A nanobody against a methyltransferase DNA-binding domain protein

The starting design was a nanobody of 118 residues, modelled with its three binding loops and part of its framework lying against a largely helical face of the target. That target was a Bacillales protein containing a methylated-DNA-[protein]-cysteine S-methyltransferase DNA-binding domain. Every structure and binding outcome here was predicted from a modelled interface, and none was measured.

The target sequence: MTPFTERVIQLIQNIPEGKVATYGQIASLAGSPRAARQVVRILHSMSKKYQLPWHRVINAQGKIGLKDEQSYYEQLMRLEAEGIAFGQHDWIDLEIFQWKTDKDRC

The starting nanobody: QWQLVESGGGLVQAGGSLRLSCTASGFTFSKPAFGWYRQTAGNEREWVAFIRISGRAGYADSVKGRFTISRDNAKNTVYLQMNSLKPEDTAVYYCATADLSNPYDLSWGQGTPVTVSS

Numbering ran sequentially along each chain, without an antibody scheme. The binder's W47, F50, A33 and L106 lay along the target's helical stretch from E69 to R78. In CDR2, R52 formed salt bridges with target E80 and D90. In CDR3, L100 rested on target A81 and E82, Y104 reached target S47, K48 and Q51, and backbone hydrogen bonds tied the loop to target R78. Each design was made from the best one so far, the parent sequence, and compared with it.

The first design, N102P/Y104F, was expected to enhance affinity greatly. In CDR3, N102 had only grazed target R78, whereas P102 packed on target Q51. The ring at 104 left target S47 and K48 and settled against Q51, L52, P53 and H55. Binder P103 lost its hydrogen bond to target R78, but framework Y37 gained one to target E74. Proline restricts the backbone and may have steadied the loop, although neither replacement was tested alone. Both were carried forward.

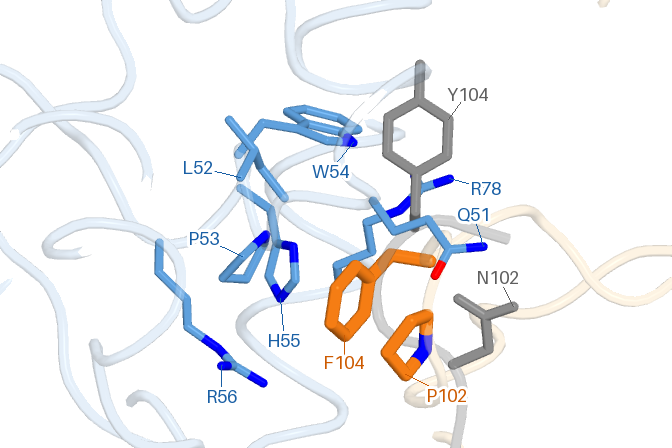
N102P/Y104F is shown near target Q51, L52, P53 and H55, with old side chains gray, new ones orange and target residues blue. Here and below, any dashes link polar atoms that lie close in one sampled model; the discussion ignores those that don't recur across predictions.

With I53R/F104N, affinity was expected to fall sharply. Binder position 53 skimmed target E80 before and after. The small, polar N104 kept contact with target H55 and R78 but gave up Q51, L52 and P53, and binder Y37 lost its hydrogen bond. The missing ring seemed the likelier cause.

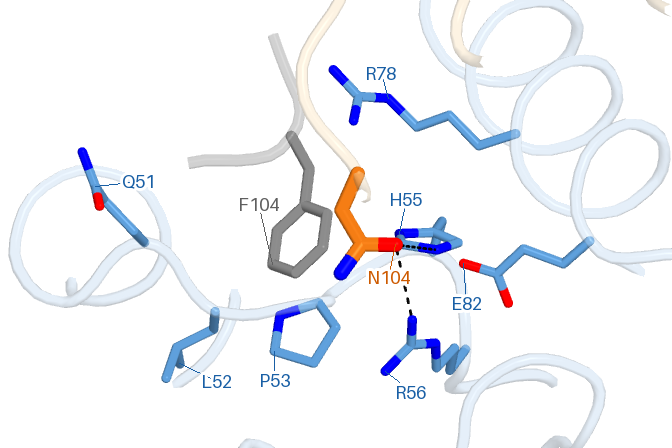
F104N is shown beside target Q51, L52, P53 and H55.

G58H, a single replacement in CDR2, was expected to enhance affinity. Glycine had scarcely reached target E69 and Y73, while histidine both packed against Y73 and hydrogen-bonded to it. Framework Y37 added packing on target E74, and W47 a backbone hydrogen bond to target Q70. A polar ring apparently suited the space beside the tyrosine, and H58 joined the parent sequence.

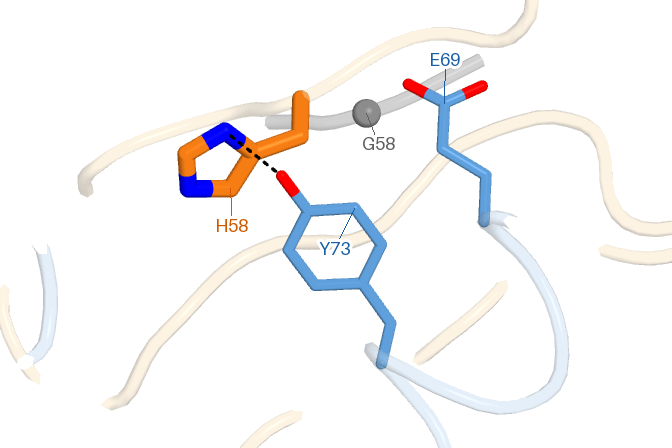
G58H is shown with target E69 and Y73.

Reduced affinity was expected for I53W/L106I. In this parent sequence, I53 packed on target E80 and made a backbone hydrogen bond to it, but tryptophan hardly touched it. L106 had spanned target E74 and R78, whereas isoleucine, branching closer to the backbone, reached only R78. Either loss could have mattered.

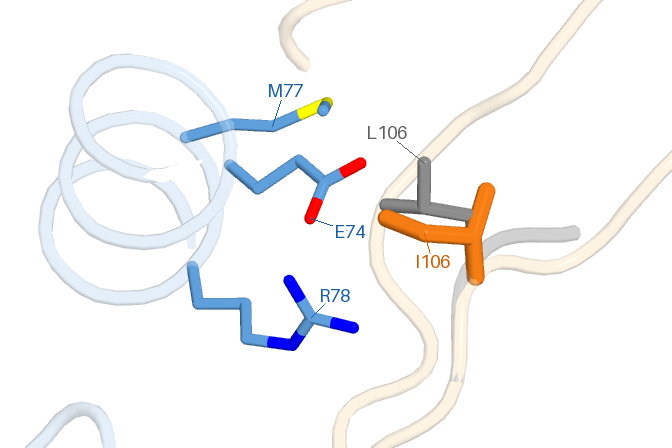
L106I is shown against target E74, M77 and R78.

The CDR3 pair L100I/F104R was expected to reduce affinity substantially. I100 lost the leucine's hold on target A81 and E82. R104 left target L52, P53 and H55 and formed a salt bridge with target E17, which also brought it near the like charge of target R56. Binder D105 gained a salt bridge to target R78, but the new ion pairs apparently could not repay the lost packing.

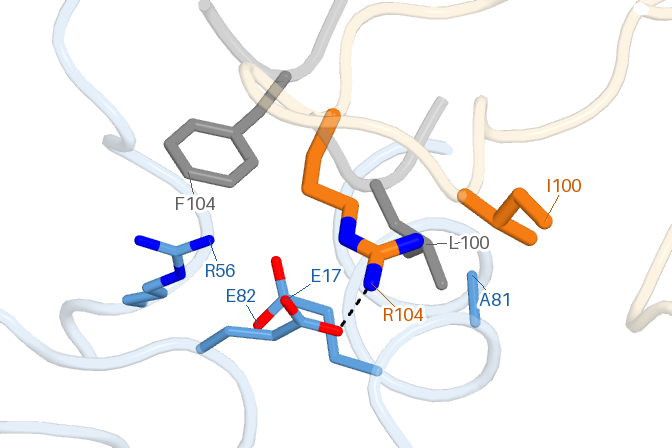
L100I/F104R is shown near target E17, R56, A81 and E82, with the old binder laid onto the new pose.

F104L alone brought a large expected reduction in affinity. Leucine retained target P53 and the backbone hydrogen bond to target R78, but lost L52 and H55, and binder Y37 let go of target E74. With position 104 isolated, the inference was that hydrophobicity was not enough, and that this patch favored a broad, flat ring.

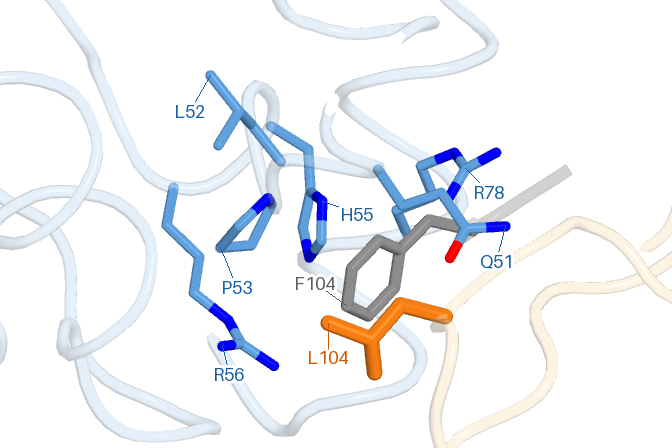
F104L is shown among target L52, P53, H55 and R78.

G35E/I53L was expected to reduce affinity severely. Binder G35 had been just within reach of target M77, and I53 had rested on target E80. The variant could not be placed reliably on the target, so it offered no contacts to interpret. One possibility was that a charged glutamate did not fit where glycine had sat.

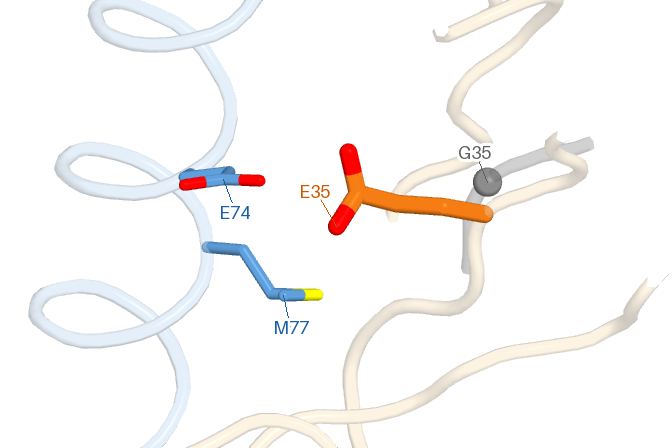
G35E is shown near target E74 and M77.

For F104W/D105E, the expectation was reduced affinity. Tryptophan kept the packing on target L52, P53 and H55 and added a hydrogen bond to the backbone of Q51. E105 made a backbone hydrogen bond to target R78, which D105 had only brushed. Elsewhere, however, binder Y37 lost target E74 and binder F50 lost target L76, suggesting that local gains had come at the expense of the wider fit.

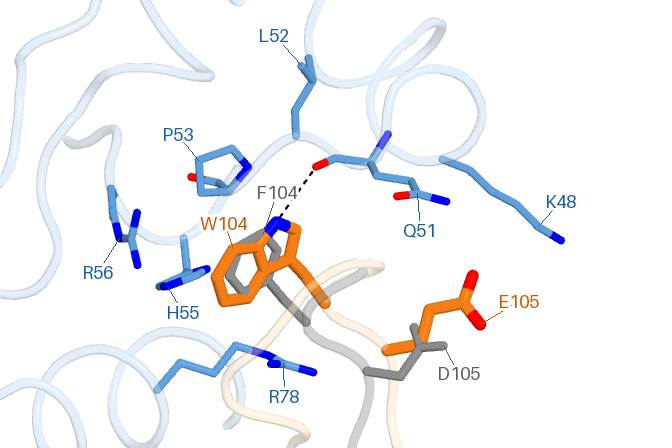
F104W/D105E is shown with target Q51, L52, P53, H55 and R78.

I53L on its own was expected to leave affinity essentially unchanged. Leucine reproduced the isoleucine's packing and backbone hydrogen bond at target E80, and the parent sequence kept I53. This tolerance pointed to G35E as the damaging member of the earlier pair.

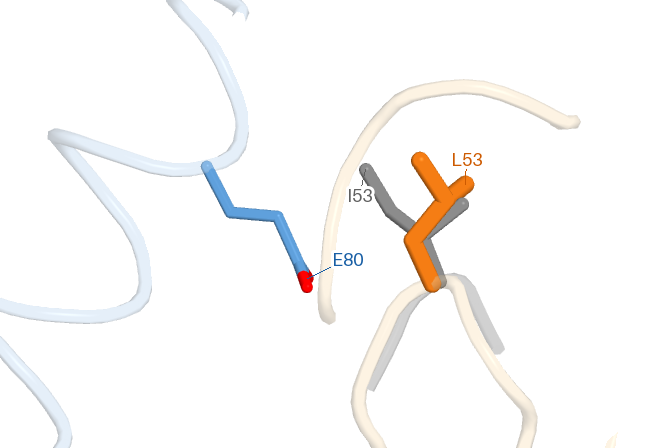
I53L is shown beside target E80.

R56I/F104W was expected to reduce affinity. Binder R56 had lightly touched target D90, and isoleucine found no lasting partner. W104 covered target L52, P53 and H55, as phenylalanine had, and added Q51. These contacts did not readily explain the decline.

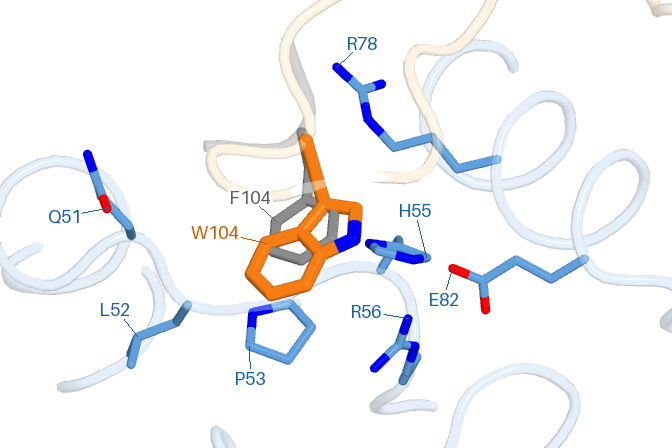
F104W is shown against target Q51, L52, P53 and H55.

A33I/L100Y came with a steep drop in expected affinity. Binder position 33 still packed on target M77, but Y100 held only target A81, losing E82, and binder I53 came away from target E80. Both replacements added bulk, which may have disturbed a close fit along the helix.

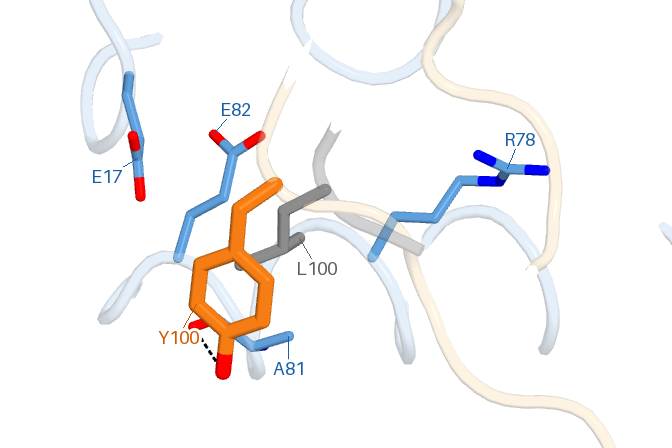
L100Y is shown near target R78, A81 and E82.

R52S/P103L was expected to reduce affinity greatly. R52 had packed on target L76 and paired with the acidic E80 and D90, while P103 had leaned on target Q51. No dependable binding pose emerged for the variant, though serine plainly lacked the length and charge for those salt bridges.

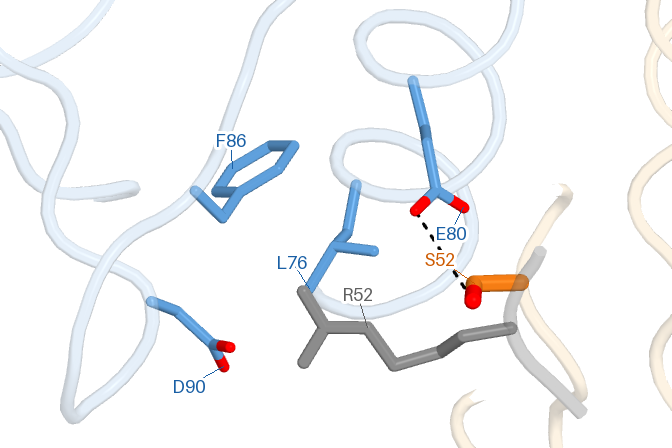
R52S is shown with target L76, E80, F86 and D90.

P32H/F104Y was expected to enhance affinity. In CDR1, P32 had no stable contact in the parent sequence, and histidine just reached target A81. Y104 matched phenylalanine at target L52, P53, H55 and R78, so the contacts left the gain unexplained. Tyrosine had sat differently in the starting design, suggesting that its surroundings, perhaps P102, determined where the ring landed. Both replacements entered the parent sequence.

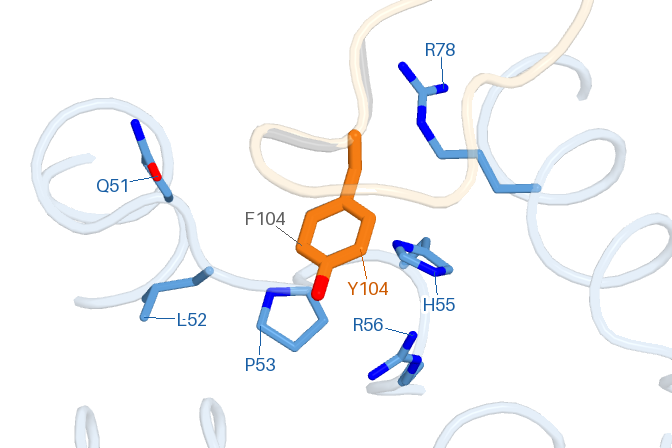
F104Y is shown beside target L52, P53, H55 and R78.

Applied to this parent sequence, R52S/P103L again gave a large expected reduction in affinity. S52 lost the packing on target L76 and the salt bridge to target D90, and L103 barely reached target Q51. Binder L100 also lost its packing, and Y37 its hydrogen bond. The disruption spread beyond both sites and could not be assigned to either alone.

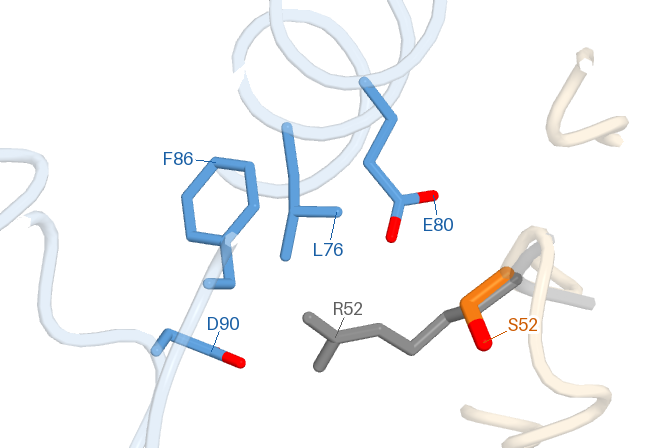
R52S is shown near target L76, E80 and D90.

Little change in affinity was expected from F50M. The CDR2 phenylalanine had covered target Y73, L76 and M77, while methionine kept only Y73. Binder A98 also lost target M77, though R52 gained packing on target E80. The contacts did not fully account for this tolerance, and F50 stayed.

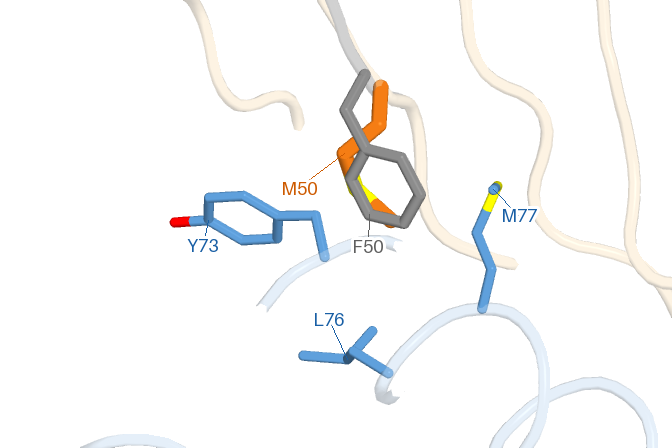
F50M is shown against target Y73, L76 and M77.

H32Y/Y104T was expected to reduce affinity sharply. Y32 packed on target A81, which histidine had only grazed, but binder L100 lost both A81 and E82. T104 kept target P53 and R78 while losing L52 and H55, much as leucine had, which again implicated the absent ring.

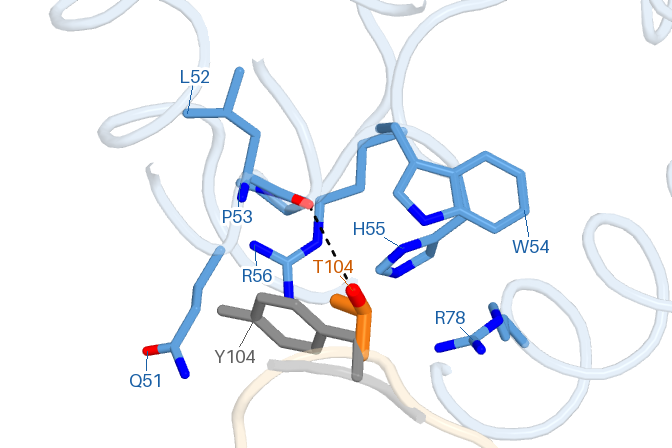
Y104T is shown with target L52, P53, H55 and R78.

The best design overall carried P32H/G58H/N102P, with position 104 back at tyrosine, and its predicted affinity was far greater than that of the start.

Its sequence: QWQLVESGGGLVQAGGSLRLSCTASGFTFSKHAFGWYRQTAGNEREWVAFIRISGRAHYADSVKGRFTISRDNAKNTVYLQMNSLKPEDTAVYYCATADLSPPYDLSWGQGTPVTVSS

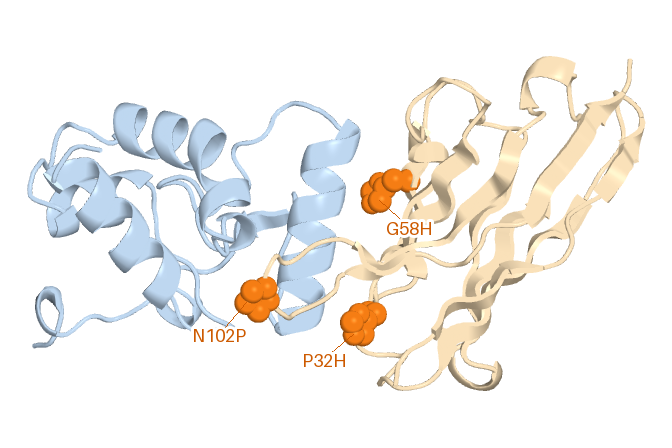
The whole final complex is shown with the target pale blue, the binder pale orange and the side chains of P32H/G58H/N102P as orange spheres.

Taken together, the predictions favored phenylalanine or tyrosine at binder position 104, spread over target L52, P53 and H55, in a loop with prolines at 102 and 103. Along the helical face, they favored histidine at 58 against target Y73, and leucines at 100 and 106 against target A81 and E82, and E74 and R78, respectively. The best design also kept a long, positive R52 facing target D90, framework Y37 hydrogen-bonded to target E74, and framework W47 on target E69, Q70 and Y73. Binder position 53 tolerated leucine, and position 50 methionine.

The predictions most consistently disfavored a nonaromatic residue at 104, and both designs with tryptophan there also fell behind. Glutamate at 35 looked worth avoiding too. So did extra bulk at 33 or 100, isoleucine at 100 or 106, and loss of R52 or P103, although those cautions rested only on paired replacements.